Side-chain replacements in a nanobody against a bacterial toxin

An isoleucine on one strand of the target, a toxin from Pseudomonadota, lies against a cluster of aromatic side chains in the starting nanobody. Around it are hydrophobic and charged strand residues and a loop bearing a histidine. All structures and binding outcomes here come from a predictive model, not from measurement.

Target sequence: MYYNQTDVVYEYSKEKSLLLKEGRGISFEEVVVAIENAGLLDIVLHPNTVKYAHQKMYVVEINNYAYLVPFVEKQNGVFLKTIFPCRKTTKKYLNSGMKVGIHEKK

Starting nanobody: QWQLVESGGGLVQAGGSLRLSCTASGFTSPIEFMGWYRQTAGNEREWVAFILSGGRTYYADSVKGRFTISRDNAKNTVYLQMNSLKPEDTAVYYCAAAATDSSGERHWGQGTPVTVSS

Here is the predicted structure of the unmutated complex.
């Protein structure tokens, strides 16, 4: 049976989430909140298709910065593998002024 | 040799509906996901909806509850059912597909114009 779900079930390692929060300042919990609250900017494939064949990644905005979040599909949801802060992605999606300038308050 | 062929665009009154379709052919690697973007004059293309190879769907907040993306795997075709259309939905709609042949670059259709009049 196939379901088109309005909410995706997100799985991840709780231990890795804590390590990512400590080491990179961003947890998987924060990623999930961002995806569900208009922070999903795009879905892309990893550009190194030899080493990371078929690796899908969310592009997620959190606090005016963009993160790449590799994930794999599972029967009941997705599994979030890790979180990379990415200056190049931030520049492409946010530092052009399109989204950040629209939401800036004076 | 790949192709993405969109159809279904046109002129519709506000509150009306349109169904876009996009058929993919000629890809040598599995398509990892397909989706729809839209673009208004003077702006960047914006993401509208994605459907992953496993069937999971994602929607931009501006269209959630009004648009539905679906796929017919036998035909390599994705559909965007657009209901409760608003003048703000006026844009050129582009089909996109991602496959891992060389670089994972997004593949684009030619675009199908949608105009929603009030």
């Amino acid at each position: 049976m196939y379901y088109n779900q309005t909410d995706v079930v997100y799985e991840y390692s709780k231990e890795k989430s804590l390590l990512l929060k400590e080491g990179r300042g961003i947890s998987f919990e924060e990623v999930v909140v961002a995806i569900e609250n208009a922070g999903l900017l795009d879905i892309v494939l990893h550009p190194n298709t030899v080493k990371y064949a078929h690796q899908k990644m969310y592009v997620v905005e959190i606090n005016n910065y963009a993160y790449l979040v590799p994930f794999v599909e599972k029967q009941n949801g997705v599994f979030l593998k890790t979180i990379f802060p990415c200056r190049k992605t931030t520049k492409k999606y946010l530092n052009s002024g399109m989204k950040v300038g629209i939401h800036e308050k004076k | 040799q790949w192709q993405l062929v969109e159809s279904g665009g046109g002129l519709v009154q506000a509150g009306g509906s349109l169904r876009l379709s996009c058929t993919a052919s000629g890809f040598t690697s599995p398509i990892e996901f397909m989706g729809w973007y839209r673009q208004t004059a003077g702006n960047e293309r914006e993401w509208v909806a994605f459907i992953l190879s496993g069937g999971r769907t994602y929607y931009a907040d501006s269209v959630k509850g009004r648009f539905t993306i679906s796929r017919d795997n036998a035909k390599n075709t994705v559909y965007l059912q657009m209901n409760s259309l608003k003048p703000e939905d006026t844009a050129v709609y582009y089909c996109a597909a991602a496959a891992t042949d060389s670089s994972g670059e997004r593949h684009w259709g030619q675009g199908t114009p949608v105009t929603v009049s009030s």

Residues are numbered sequentially along each chain, not by an antibody convention. Every replacement is in the binder, and the starting design is the first running best.

Trial 1. Replacing Ser102 with Leu in CDR3 leaves the modelled interaction about the same. The serine's backbone hydrogen-bonds to target Thr49, whereas the leucine makes no lasting contact, so that bond appears dispensable. Ser102 stays.

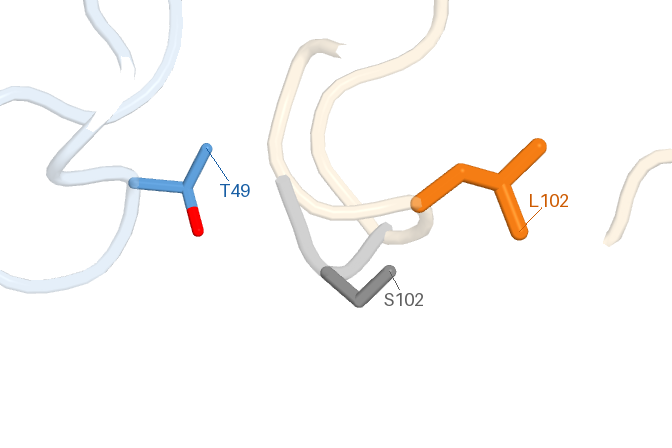
Ser102 to Leu near target Thr49, with the old side chain gray, the new one orange and the target blue. Here and below, any dashes link polar atoms that lie close in one sampled model; the text follows the consensus of the predictions, so the two can differ.

Trial 2. Thr100 to Glu, in CDR3, makes the modelled interaction much weaker. Threonine rests against target Thr49 and His54 and hydrogen-bonds to the histidine. The variant cannot be placed reliably, and a longer, charged side chain may fit this loop poorly.

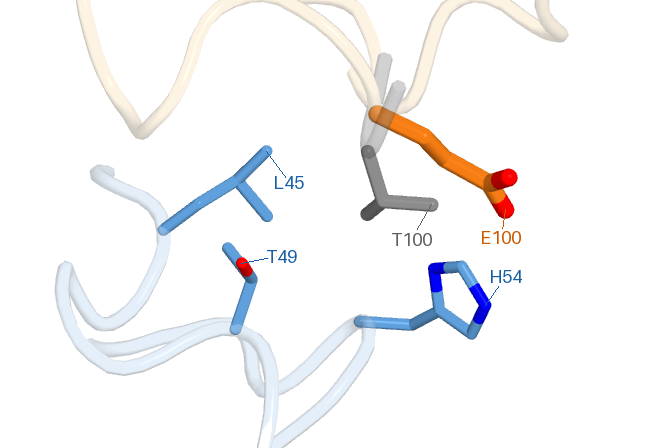
Thr100 to Glu, with target Leu45, Thr49 and His54.

Trial 3. With Glu32 to Thr in CDR1, the modelled interaction weakens sharply. Glutamate touches target Leu45, hydrogen-bonds to His54 and forms a salt bridge with Lys56. The variant's binding geometry is uncertain, but a short, neutral threonine cannot supply that salt bridge.

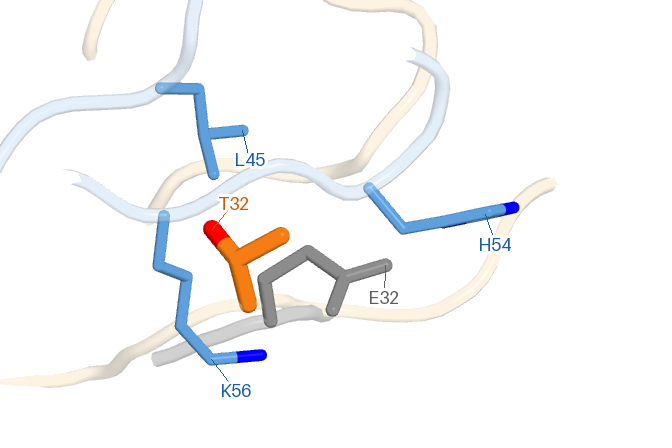
Glu32 to Thr, overlaid on the earlier pose, with target Leu45, His54 and Lys56.

Trial 4. Gly54 to Asp, in CDR2, greatly weakens the modelled interaction. The glycine backbone hydrogen-bonds to target Glu73. No dependable complex emerges with aspartate, plausibly because its negative charge repels that glutamate.

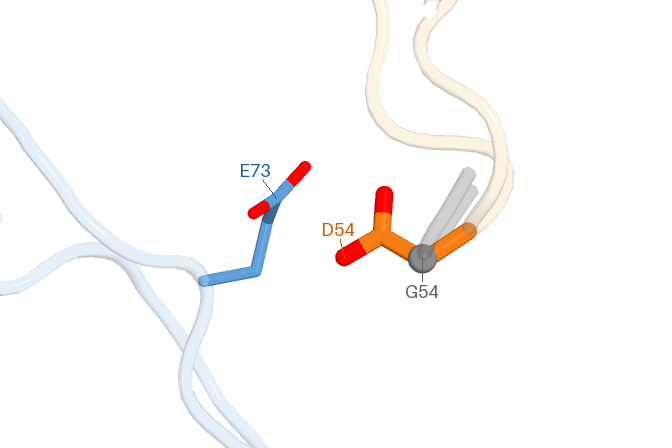
Gly54 to Asp beside target Glu73.

Trial 5. Tyr58 to Leu, in CDR2, gives a much weaker modelled interaction. The binder's tyrosine lies against target Val8, Leu40 and Ile43 and hydrogen-bonds to the target's own Tyr58. The variant has no trustworthy pose, perhaps because leucine offers neither the broad ring nor the hydroxyl.

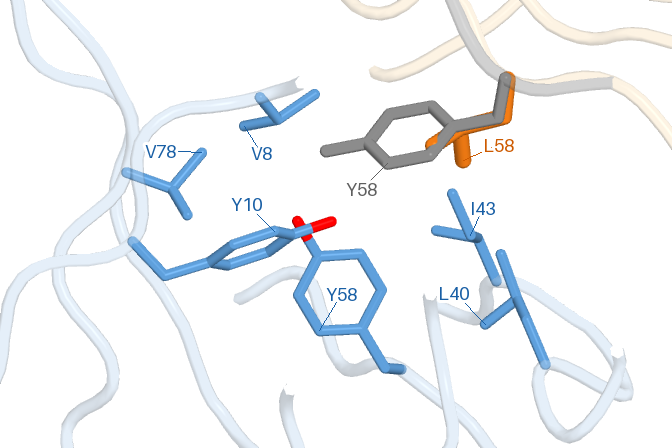
Binder Tyr58 to Leu, overlaid on the earlier pose, with target Val8, Leu40, Ile43 and Tyr58.

Trial 6. Phe33 to Val, in CDR1, makes the modelled interaction much stronger. Phenylalanine contacts target Ile43, Val44, Leu45 and Lys56, while valine here keeps only Ile43. However, binder Leu52 now reaches Ile43, and binder Thr100 gains a hydrogen bond to the backbone of target His54, suggesting that the neighbours settle more favorably. Val33 is carried forward.

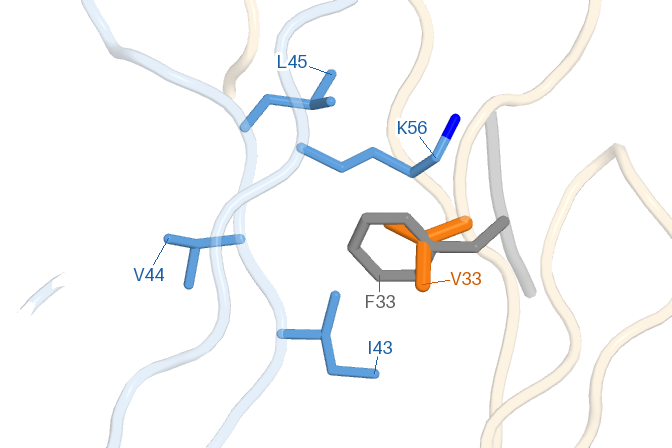
Phe33 to Val, with target Ile43, Val44, Leu45 and Lys56.

Trial 7. After Glu32 to Tyr, the modelled interaction is far weaker than in the new running best. The variant's placement is unreliable. Since neither a small nor a large neutral residue substitutes for glutamate, its charge pairing with target Lys56 probably matters.

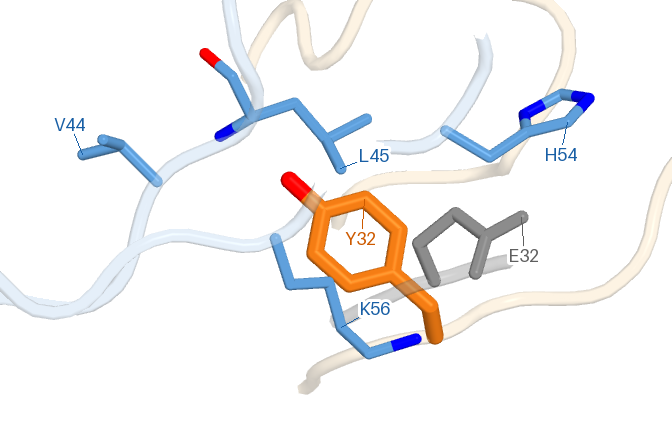
Glu32 to Tyr, with target Val44, Leu45, His54 and Lys56.

Trial 8. Ala98 to Leu, in CDR3, weakens the modelled interaction greatly. Alanine touches target Leu45, and leucine adds Val44. Meanwhile binder Val33 and Leu52 lose target Ile43, and binder Arg56 loses its hydrogen bond to the backbone of target Gly77. The added bulk seems to push other parts of the interface apart.

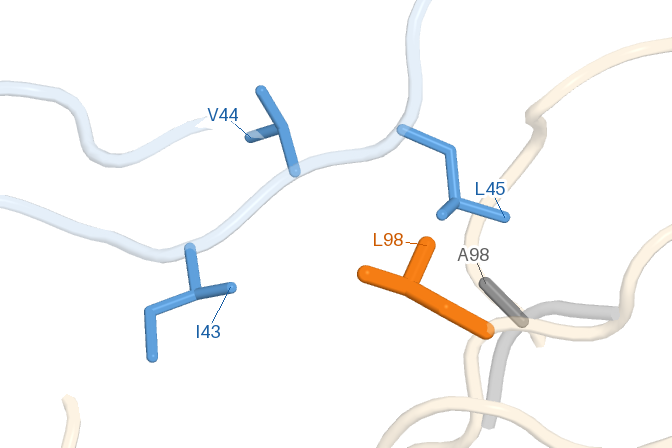
Ala98 to Leu, with target Ile43, Val44 and Leu45.

Trial 9. The modelled interaction, on changing Ala99 to Val in CDR3, gets weaker. Both residues only graze target Leu45. Binder Glu32 loses its packing against target Lys56, but the contacts give no clear cause.

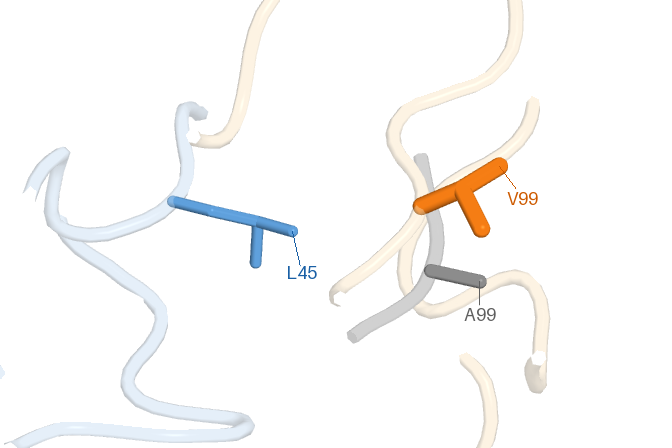
Ala99 to Val near target Leu45.

Trial 10. Leu52 to Phe, in CDR2, leaves the modelled interaction much weaker. Leucine nestles among target Ile43, Lys56, Phe71 and Glu73. The variant finds no convincing arrangement, and a rigid ring may be the wrong shape for this space.

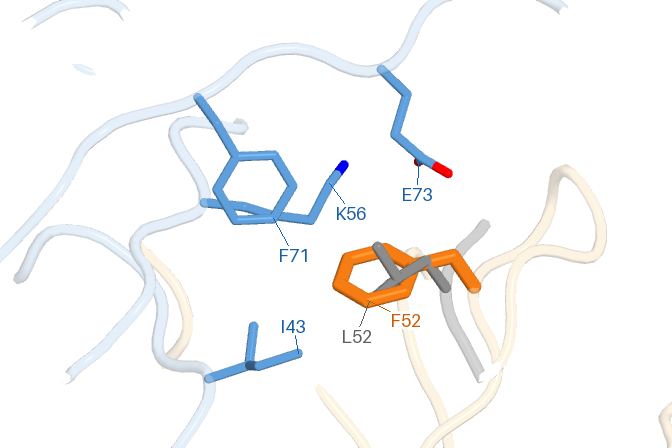
Leu52 to Phe, overlaid on the earlier pose, with target Ile43, Lys56, Phe71 and Glu73.

Trial 11. Arg56 to Thr, in CDR2, strengthens the modelled interaction greatly. Arginine touches target Val8 and Gly77 and hydrogen-bonds to the latter's backbone. Threonine keeps Val8 and bonds to target Glu73 through both side chain and backbone. The backbone of binder Gly55 also bonds to Glu73, while binder Tyr58 loses target Leu40. The gain may owe as much to removing a long, charged side chain as to the new bonds. Thr56 joins Val33 in the running best.

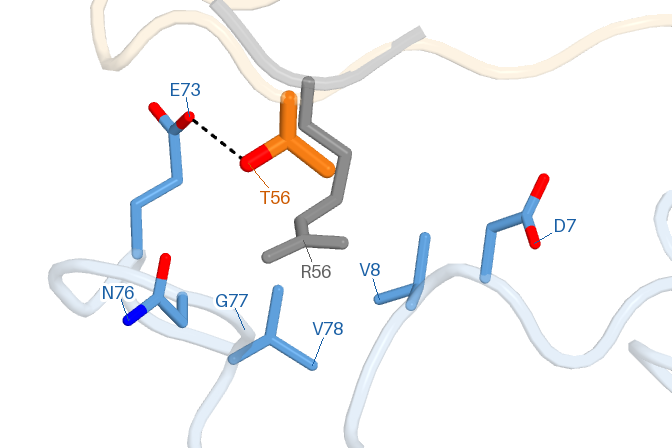
Arg56 to Thr, with target Val8, Glu73, Asn76 and Gly77.

Trial 12. Gly54 to Leu makes little difference to the modelled interaction. Leucine keeps the backbone bond to target Glu73 and leans on Glu73 and Lys74, while binder Ser53 trades a bond to target Lys56 for a backbone bond to Glu73. A side chain evidently fits, which points to charge as aspartate's problem. Gly54 is retained.

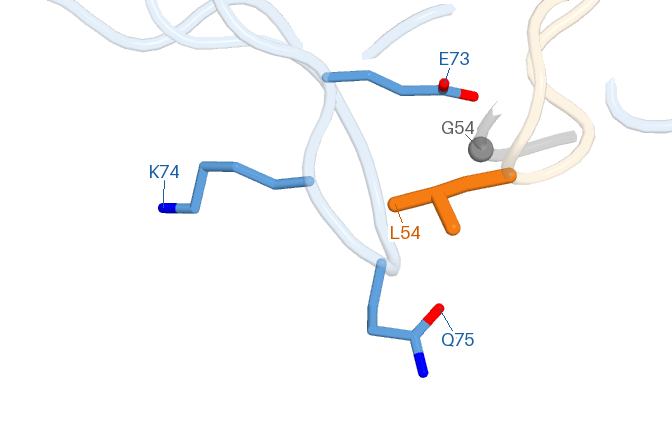
Gly54 to Leu, with target Glu73, Lys74 and Gln75.

Trial 13. With Leu52 to Met, the modelled interaction becomes far weaker. Methionine still meets target Lys56, Phe71 and Glu73 but misses Ile43, and binder Ser53 loses its bond to Lys56. Hydrophobicity alone seems insufficient, and leucine's branched shape probably matters.

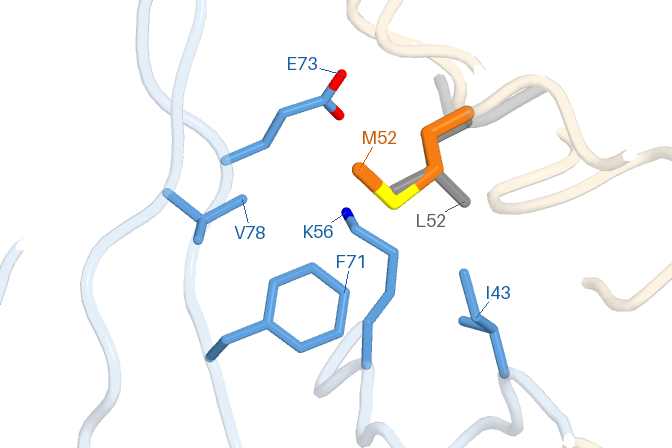
Leu52 to Met, with target Ile43, Lys56, Phe71 and Glu73.

Trial 14. Phe50 to Arg, in CDR2, sharply weakens the modelled interaction. The ring covers target Asp42 and Ile43. Arginine could in principle pair with the aspartate, yet no reliable complex is predicted, suggesting that nonpolar cover is worth more here.

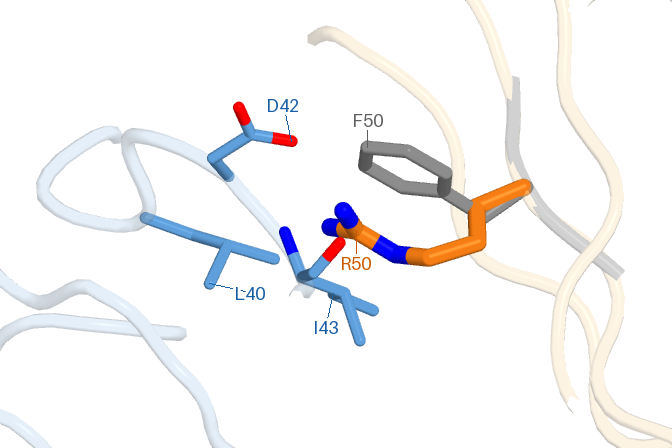
Phe50 to Arg, overlaid on the earlier pose, with target Leu40, Asp42 and Ile43.

Trial 15. Leu52 to Arg produces a much weaker modelled interaction. The variant's pose is uncertain. Although target Glu73 is close, arginine would bring a bulky positive group toward target Lys56 and the nonpolar Ile43 and Phe71, a likely mismatch.

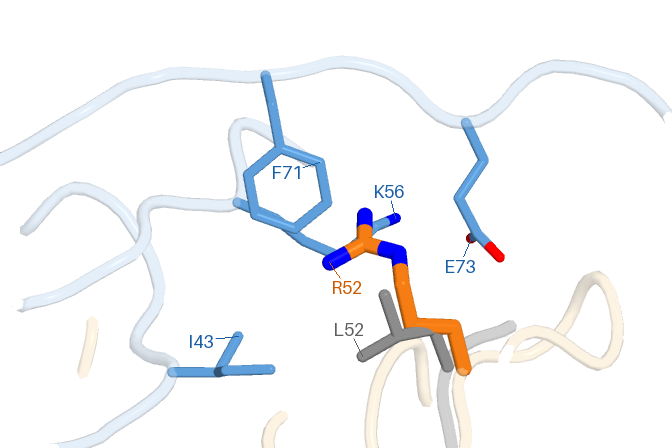
Leu52 to Arg, overlaid on the earlier pose, with target Ile43, Lys56, Phe71 and Glu73.

Trial 16. Gly104 to Asn, in CDR3, leaves the modelled interaction essentially unchanged. Glycine only brushes the target, whereas asparagine rests on target Leu45 and Thr49 and hydrogen-bonds to the His46 backbone. These extra contacts bring no predicted benefit, and Gly104 stays.

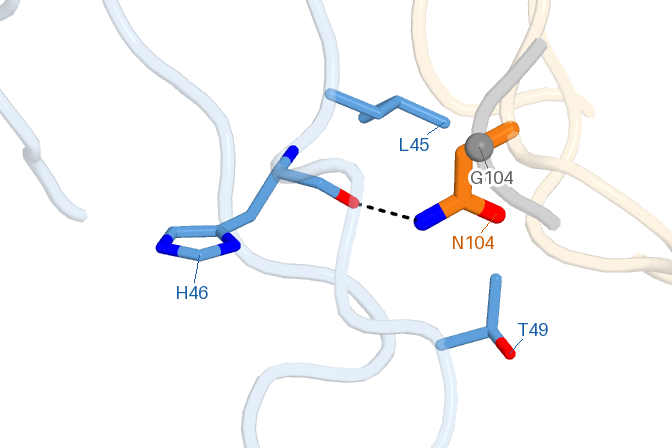
Gly104 to Asn, with target Leu45, His46 and Thr49.

Trial 17. After Thr56 to Leu, the modelled interaction holds about level. Leucine contacts target Val8, Asn76 and Gly77, but the bonds from binder positions 55 and 56 to target Glu73 disappear. Either the new packing compensates, or the earlier gain comes mainly from removing arginine. The running best keeps Thr56.

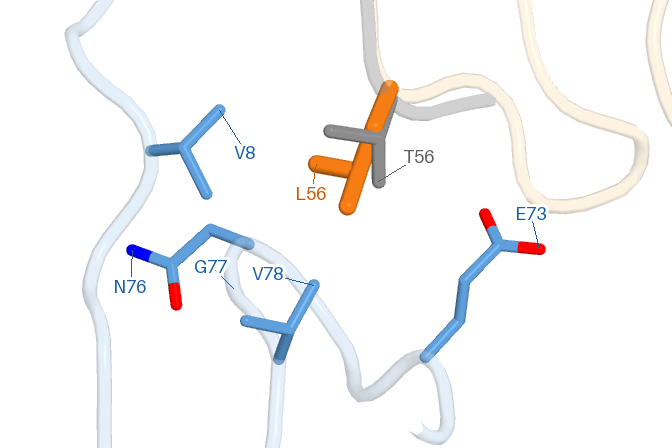
Thr56 to Leu, with target Val8, Glu73, Asn76 and Gly77.

Trial 18. Val33 to Tyr yields a modelled interaction of similar strength. Valine by now touches target Ile43 and Lys56; tyrosine adds Val44, Leu45 and a hydrogen bond to the Ile43 backbone. Binder Leu52 loses Ile43, and binder Ser53 its bond to Lys56. A ring is therefore tolerated, perhaps because tyrosine's hydroxyl offsets a cost that phenylalanine cannot. Val33 remains.

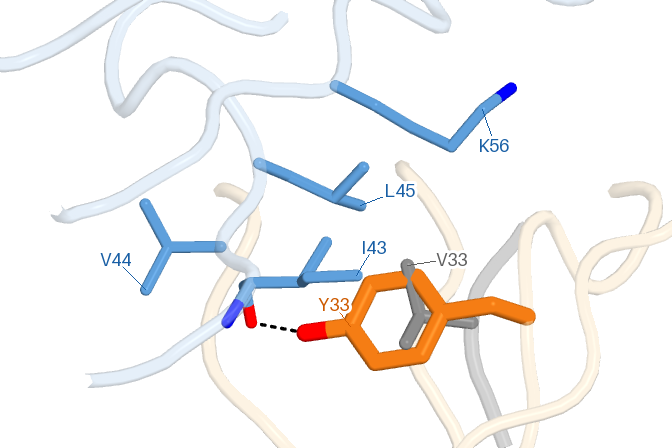
Val33 to Tyr, with target Ile43, Val44, Leu45 and Lys56.

Trial 19. Glu32 to Arg makes the modelled interaction far weaker. The variant cannot be positioned with confidence. Reversing the charge presumably turns the salt bridge with target Lys56 into repulsion, and Glu32 is kept.

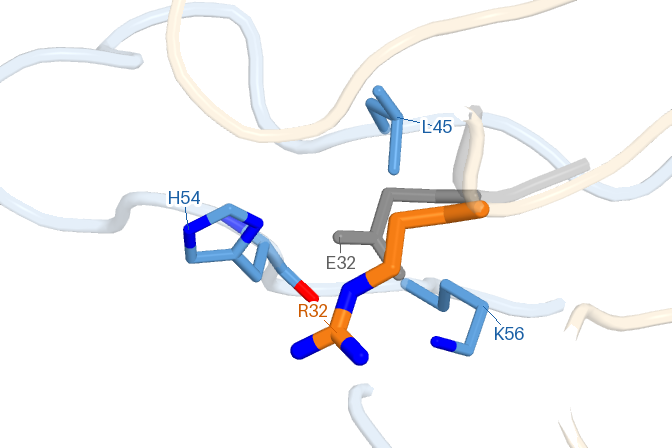
Glu32 to Arg, overlaid on the earlier pose, with target Leu45, His54 and Lys56.

The best design overall combines Phe33 to Val with Arg56 to Thr. Its interface is predicted with confidence, and its modelled interaction is much stronger than that of the start.

Final sequence: QWQLVESGGGLVQAGGSLRLSCTASGFTSPIEVMGWYRQTAGNEREWVAFILSGGTTYYADSVKGRFTISRDNAKNTVYLQMNSLKPEDTAVYYCAAAATDSSGERHWGQGTPVTVSS

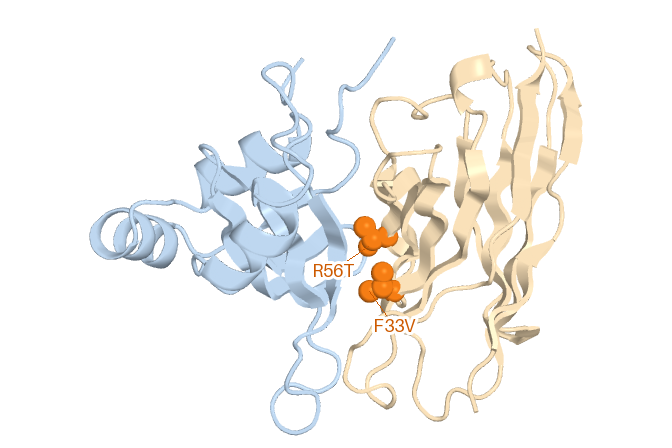
The final complex, with the target pale blue, the binder pale orange, and the Val33 and Thr56 side chains as orange spheres.

Against this target, the predictions favor closely fitted nonpolar packing around target Ile43, supplied by binder Val33, Phe50, Leu52 and Tyr58. Position 52 prefers leucine to every alternative tried, and positions 50 and 58 do better with their aromatic rings. Position 33 accepts valine or tyrosine, and position 56 threonine or leucine.

Around this core, the predictions favor matched polar partners: binder Glu32 for target Lys56 and His54, binder Thr100 for His54, and the CDR2 turn from Ser53 to Thr56 for target Glu73. Binder Tyr37 and Arg106 engage target Asp42, and binder Trp47 meets target Leu40, though no trial tests them.

The models disfavor phenylalanine at binder position 33, arginine at 50, 52 or 56, acidic residues at 54 or 100, loss of the acid at 32, and added bulk at Ala98 or Ala99. A side chain that adds contacts is not necessarily favored, especially when it costs its neighbours theirs.